Biochemist: Which surface of the ribosomal silencing factor RsfS does this nanobody cover?

The target, from Pseudomonadota: MQAENLVKIVQDVLEERKGQRITTLDVQGKTSFTDYMVLVTGTSDRHLKSLCDYVSEKVKESGFKPLGREGDLGSDWILLDLGDVIVHAMTAQAREFYQLEKLWSVDRPKEIEQATA

The starting nanobody: QVQLQESGGGLVQAGGSLRLSCTTSGFTFDIIAISWFRQAPGEEREFVGAINWLGNTTYYADSVKGRFTISRDNAKNTFYLQMNSLKTEDTAVYYCAAVVLRLSRRYPLHREYYWGQGTQVTVSS

Structural biologist: A patch of strands, helices and neighbouring loops. Every structure and binding effect here is a computed prediction, not a measurement. Numbering runs sequentially along each chain rather than by an antibody scheme, and edited residues are always the binder's.

Biochemist: Does D30I hurt or help? In CDR1, Asp30 only grazes target Phe33 and Arg108.

Structural biologist: Neither, by prediction. The binder shifts, and Ile30 meets target Leu103 while binder Ile32 leaves it, perhaps an even trade. The start remains the working design.

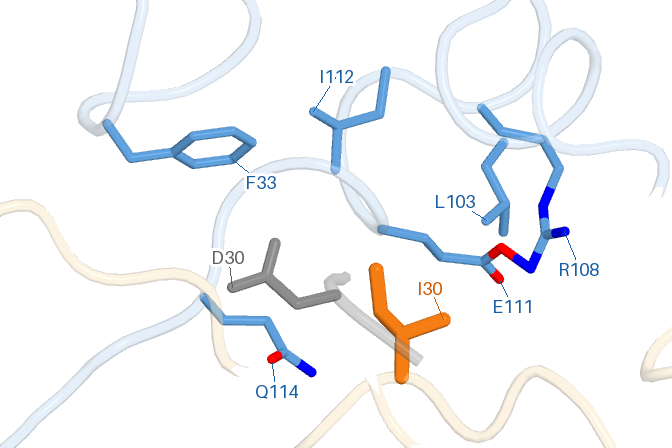
D30I near target Phe33, Leu103 and Arg108, with the old side chain gray, the new one orange and target residues blue. Here and below, any dashes link polar atoms that lie close in one sampled model; a bond that most other predictions lack is treated as absent in the text.

Biochemist: How do G26I and I51F affect recognition? Gly26 has no stable contact, and Ile51 brushes target Phe97.

Structural biologist: Predicted recognition suffers. The pose moves, but neither new side chain adds a contact, so the cause is unclear.

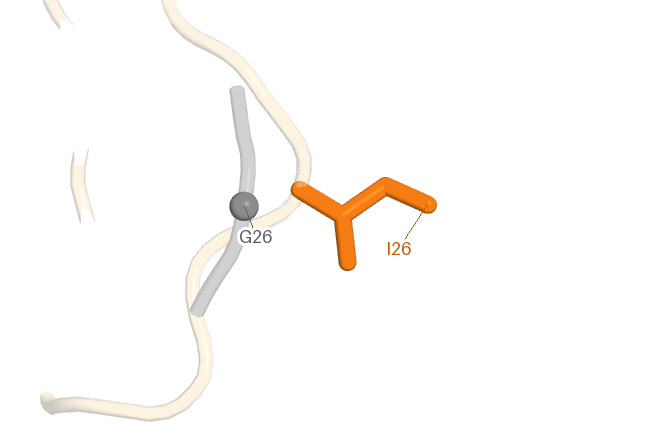
G26I, with the old binder laid onto the new pose and no target residue close enough to draw.

Biochemist: Would L101G bind weaker or stronger? Leu101, in CDR3, rests against target Phe33 and Trp104.

Structural biologist: Weaker is the expectation. This candidate cannot be placed reliably. Glycine probably removes the hydrophobic bulk that those rings favor.

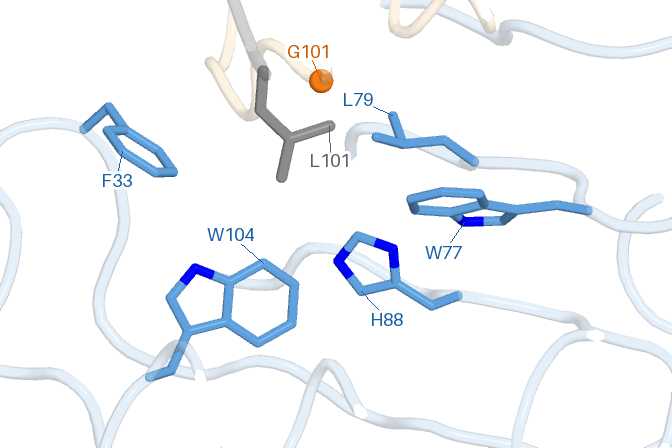
L101G beside target Phe33, Trp77, Leu79 and Trp104.

Biochemist: Your verdict on N52S with L103Y? Asn52 lies against target Phe97 and hydrogen-bonds to its backbone, while binder Leu103 touches target Phe33.

Structural biologist: Looser, as modelled. Both keep their packing partners, but Ser52 lacks the hydrogen bond. Its shorter reach could be responsible, as could tyrosine's bulk.

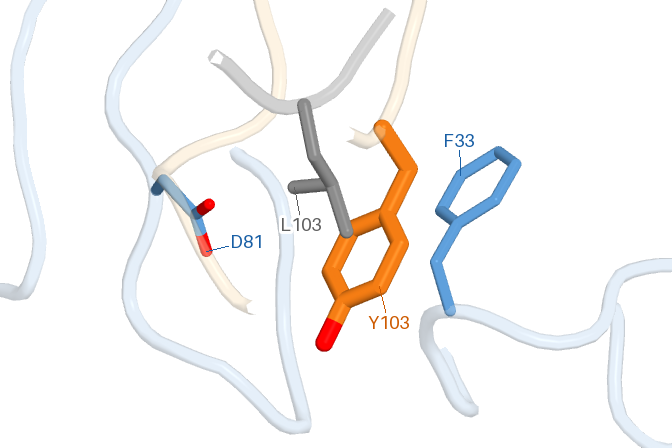
L103Y beside target Phe33 and Asp81.

Biochemist: Is binding better after T57R and R111N? Thr57 touches target Phe97 and hydrogen-bonds to Gln99. Arg111 forms a salt bridge with target Glu70, lies against Trp77 and Leu79, and bonds to the Trp77 backbone.

Structural biologist: No, it is predicted to be worse. Arg57 keeps only Phe97, and Asn111 holds nothing steadily. Losing the Arg111 network is a plausible cause, though the pair confounds it.

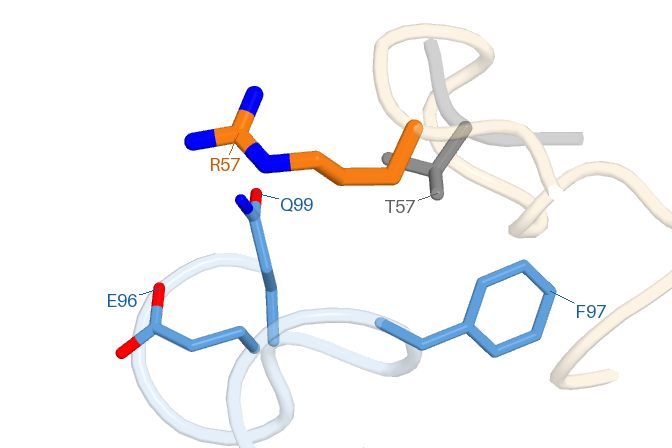
T57R near target Glu96, Phe97 and Gln99.

Biochemist: Does R111F alone, at that same site, hurt or help?

Structural biologist: It hurts, in the prediction. The ring still covers target Glu70, Trp77 and Leu79, but the salt bridge and hydrogen bonds disappear. Packing alone seems insufficient.

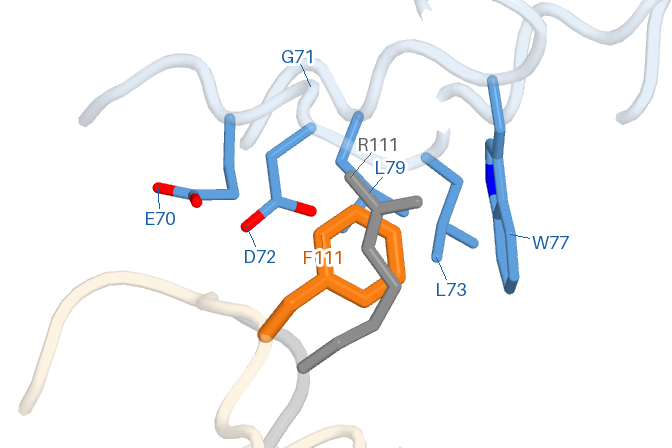
R111F against target Glu70, Trp77 and Leu79.

Biochemist: What does R111Y do to recognition there?

Structural biologist: Computed recognition suffers badly, and no trustworthy pose emerges. A hydroxyl presumably cannot replace arginine's charge, but why tyrosine fares so poorly beside phenylalanine is unexplained.

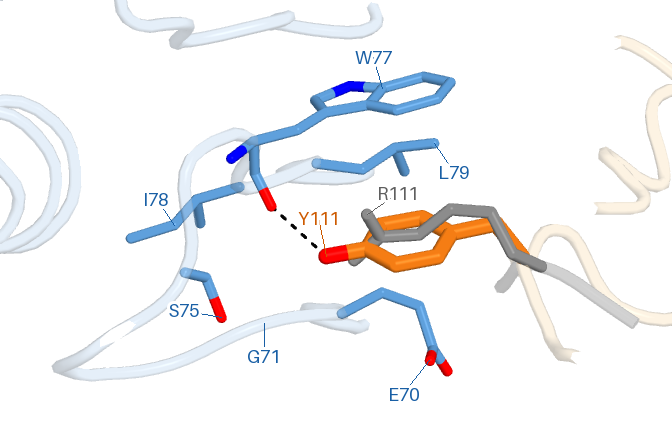
R111Y near target Glu70, Ser75, Trp77 and Leu79.

Biochemist: Would D30A with L54D be weaker or stronger? Asp30 hardly reaches the target, whereas Leu54, in CDR2, contacts target Gln99, Lys102 and Leu103.

Structural biologist: Roughly equal, by prediction. In a shifted pose, Ala30 has no lasting partner and Asp54 forms a salt bridge with Lys102, which may offset the lost packing.

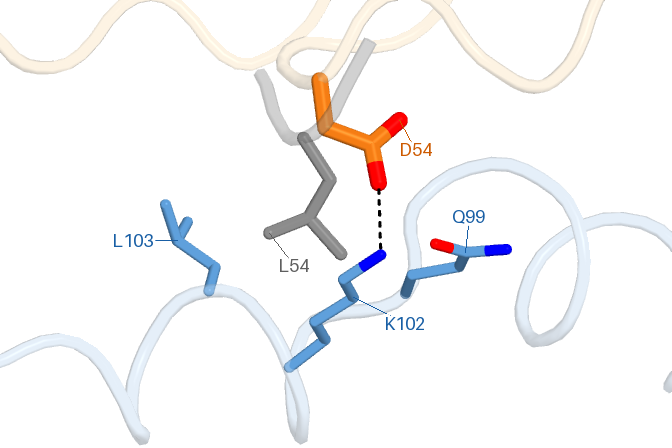
L54D beside target Gln99, Lys102 and Leu103.

Biochemist: Tighter, looser or the same for N52Y with N56Q? These CDR2 asparagines hydrogen-bond to the target's Phe97 backbone and Gln99, respectively.

Structural biologist: Far looser is the prediction, with no dependable pose. Tyrosine may be too large for the place Asn52 occupies, but neither edit is isolated.

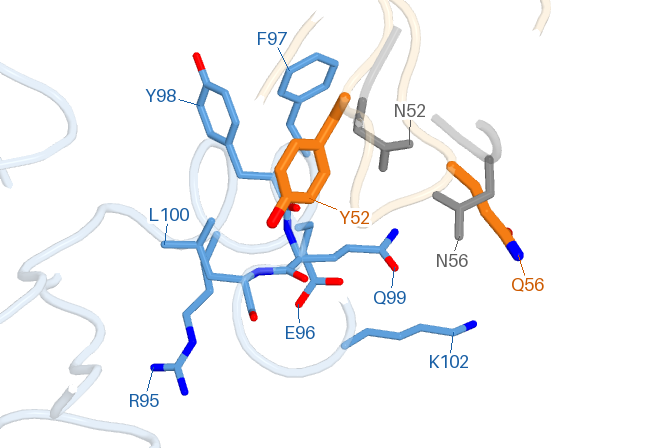
N52Y and N56Q laid onto the earlier design's pose, near target Phe97, Tyr98 and Gln99.

Biochemist: Is binding better after Y107I? Tyr107, in CDR3, leans on target Leu67.

Structural biologist: Not better; it is modelled as about unchanged. That contact goes, but the pose shifts and binder Arg105 engages target Phe33, possibly compensating.

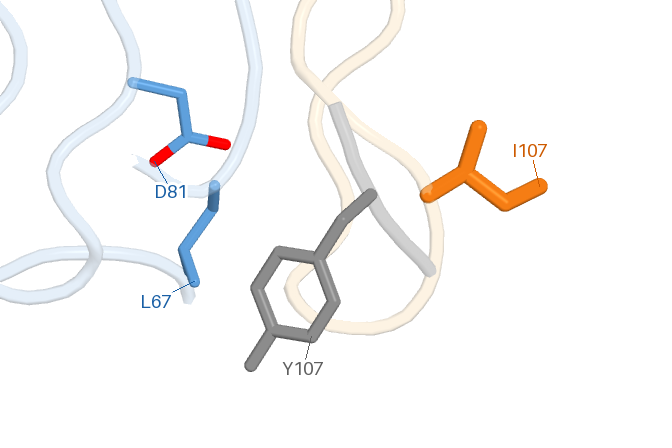
Y107I near target Leu67 and Asp81.

Biochemist: Does T58L help or hurt? Thr58, in CDR2, just skims target Phe97.

Structural biologist: Neither, computationally. The binder resettles with Leu58 making no persistent contact, so this side chain probably contributes little.

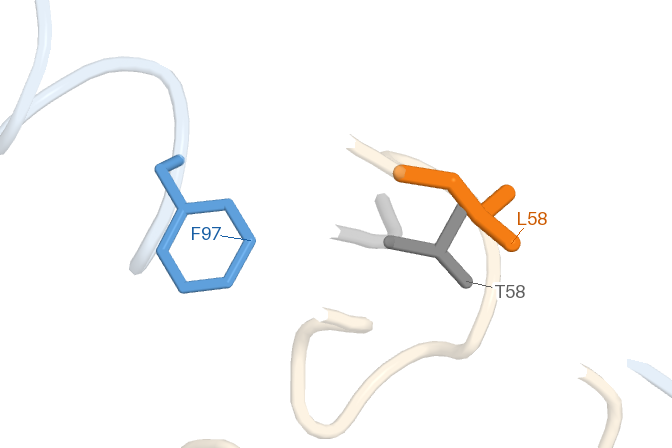
T58L near target Phe97.

Biochemist: How is recognition with N56S and L101I? Asn56 bonds to target Gln99, and Leu101 meets target Phe33 and Trp104.

Structural biologist: Predicted recognition looks essentially the same. Ser56 keeps the hydrogen bond, and Ile101 settles on target Trp77 instead. Given the glycine result, position 101 seems to need hydrophobic bulk more than one exact shape.

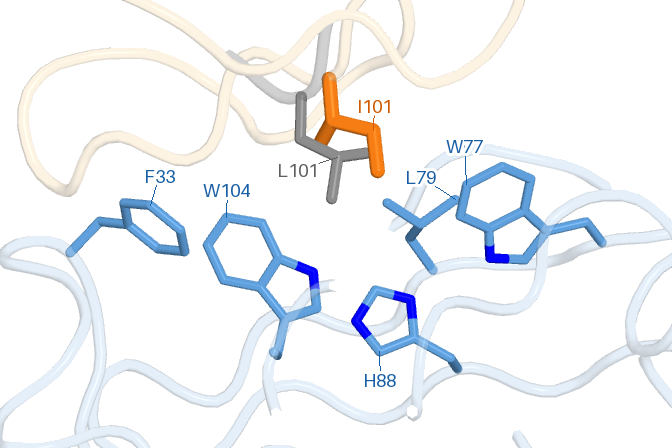
L101I among target Phe33, Trp77, Leu79 and Trp104.

Biochemist: Would T57V with H110S bind weaker or stronger? Thr57 contacts target Phe97 and Gln99, and His110, in CDR3, rests on target Glu70.

Structural biologist: Stronger, the prediction says, and this candidate becomes the working design. Val57 keeps Phe97 without the Gln99 bond, and Ser110 scarcely reaches Glu70. As the pose shifts, binder Asp30 pairs with target Arg108, and binder Trp53 engages the target's Tyr98 backbone and Lys102. Swapping a hydroxyl for a methyl may suit the Phe97 ring, but either edit could be responsible.

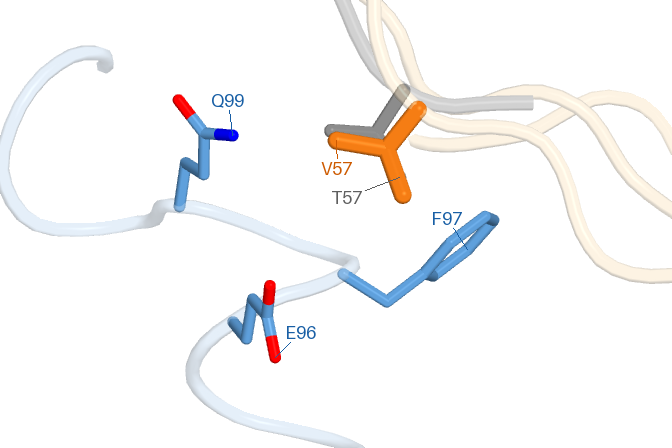
T57V beside target Glu96, Phe97 and Gln99.

Biochemist: Your verdict on R111G? In this working design, Arg111 lies on target Trp77 and bonds to its backbone.

Structural biologist: Looser, as computed. Gly111 makes no stable contact, and the binder moves, losing those Asp30 and Trp53 interactions. The arginine probably helps anchor the pose.

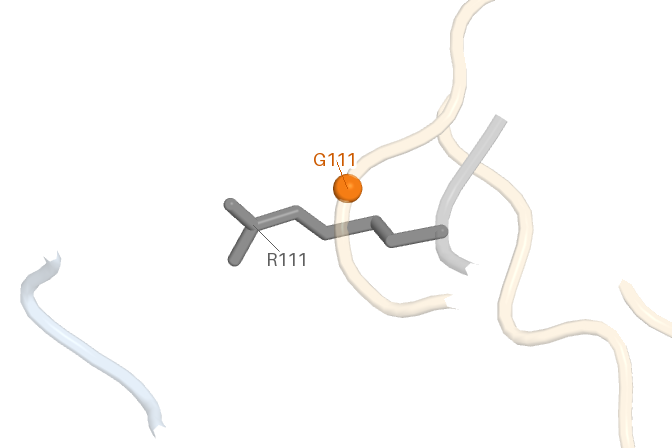
R111G, with the old binder laid onto the new pose and no target residue near enough to show.

Biochemist: Is binding better after L109P? Leu109, in CDR3, touches target Leu79, Asp81 and Ile86.

Structural biologist: Better, yes, by prediction, and the edit is kept. Pro109 lies across target Gly68, Glu70, Leu79 and Asp81, while binder Leu103 takes over target Ile86. The compact ring may fit these strands and stiffen the loop.

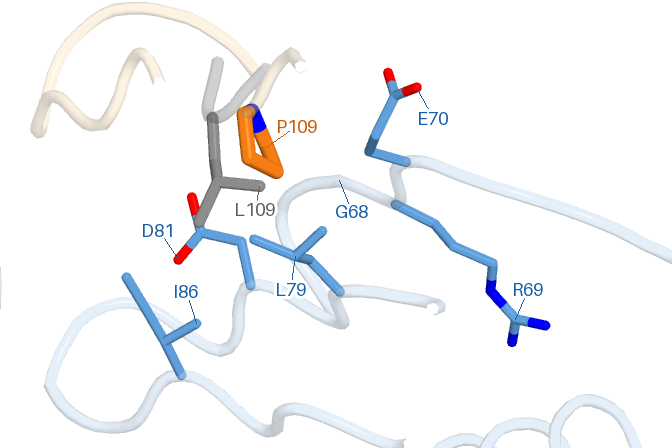
L109P against target Gly68, Glu70, Leu79 and Asp81.

Biochemist: Does V99E hurt or help? Val99, in CDR3, has no regular partner on the target.

Structural biologist: It is predicted to help, and joins the working design. Glu99 rests against target Tyr98 and hydrogen-bonds to it, and binder Arg111 also gains a bond to that tyrosine. Glutamate likely supplies the reach and hydrogen-bond acceptor that valine lacks.

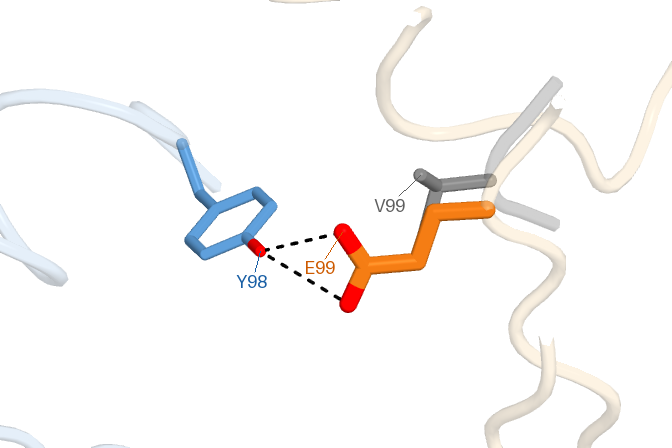
V99E beside target Tyr98.

Biochemist: How do N56D and S110E affect recognition? Here Asn56 bonds to target Gln99, and Ser110 grazes target Glu70.

Structural biologist: Modelled recognition is about the same, so neither is kept. Asp56 exchanges that bond for a salt bridge with target Lys102, perhaps of similar worth, and Glu110 stays peripheral.

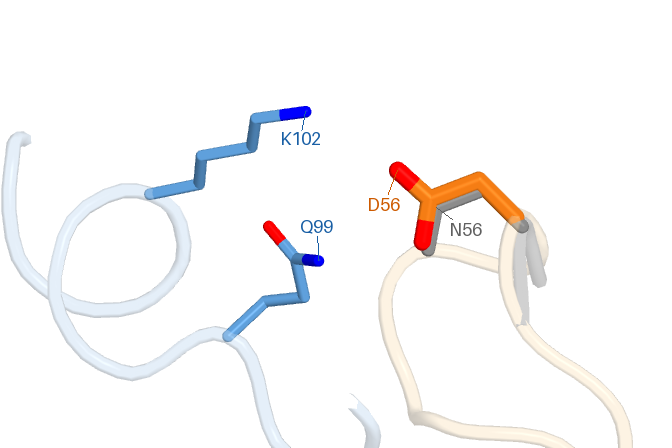
N56D near target Gln99 and Lys102.

Biochemist: Which candidate ranks best overall?

Structural biologist: The one carrying T57V, V99E, L109P and H110S. It is predicted to bind far better than the start, with a confidently modelled interface.

Its sequence: QVQLQESGGGLVQAGGSLRLSCTTSGFTFDIIAISWFRQAPGEEREFVGAINWLGNVTYYADSVKGRFTISRDNAKNTFYLQMNSLKTEDTAVYYCAAEVLRLSRRYPPSREYYWGQGTQVTVSS

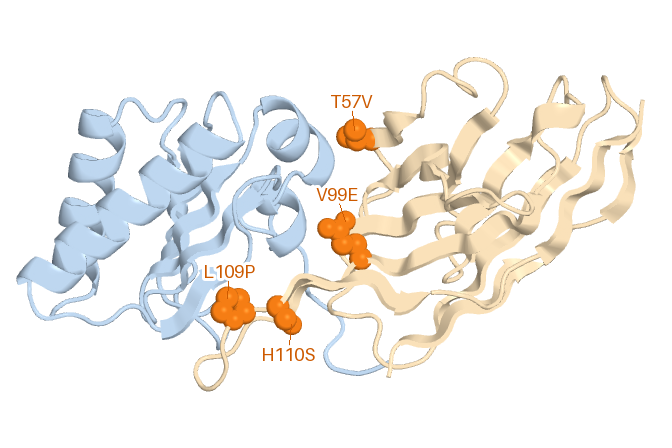
The whole final complex, target pale blue and binder pale orange, with side chains that differ from the start as orange spheres.

Biochemist: So what does this target want from a binder?

Structural biologist: The predictions favor compact hydrophobic side chains over its aromatic residues. Binder Ala33, Ala50 and Val57 cover target Phe97, where binder Asn52 adds a bond to the backbone. Binder Ile32 meets target Trp77 and Tyr98, binder Leu101 and Leu103 together cover target Phe33, Trp77 and Trp104, and binder Pro109 lies on the strands.

They also favor well-placed polar groups: binder Glu99 and Arg111 bond to target Tyr98, with Arg111 paired to target Asp76 and binder Arg105 to target Asp35 and Asp84. Binder positions 30, 58 and 107 look tolerant of the edits tried. The predictions argue against replacing Arg111, stripping position 101 to glycine and, less certainly because those edits come in pairs, changing Asn52.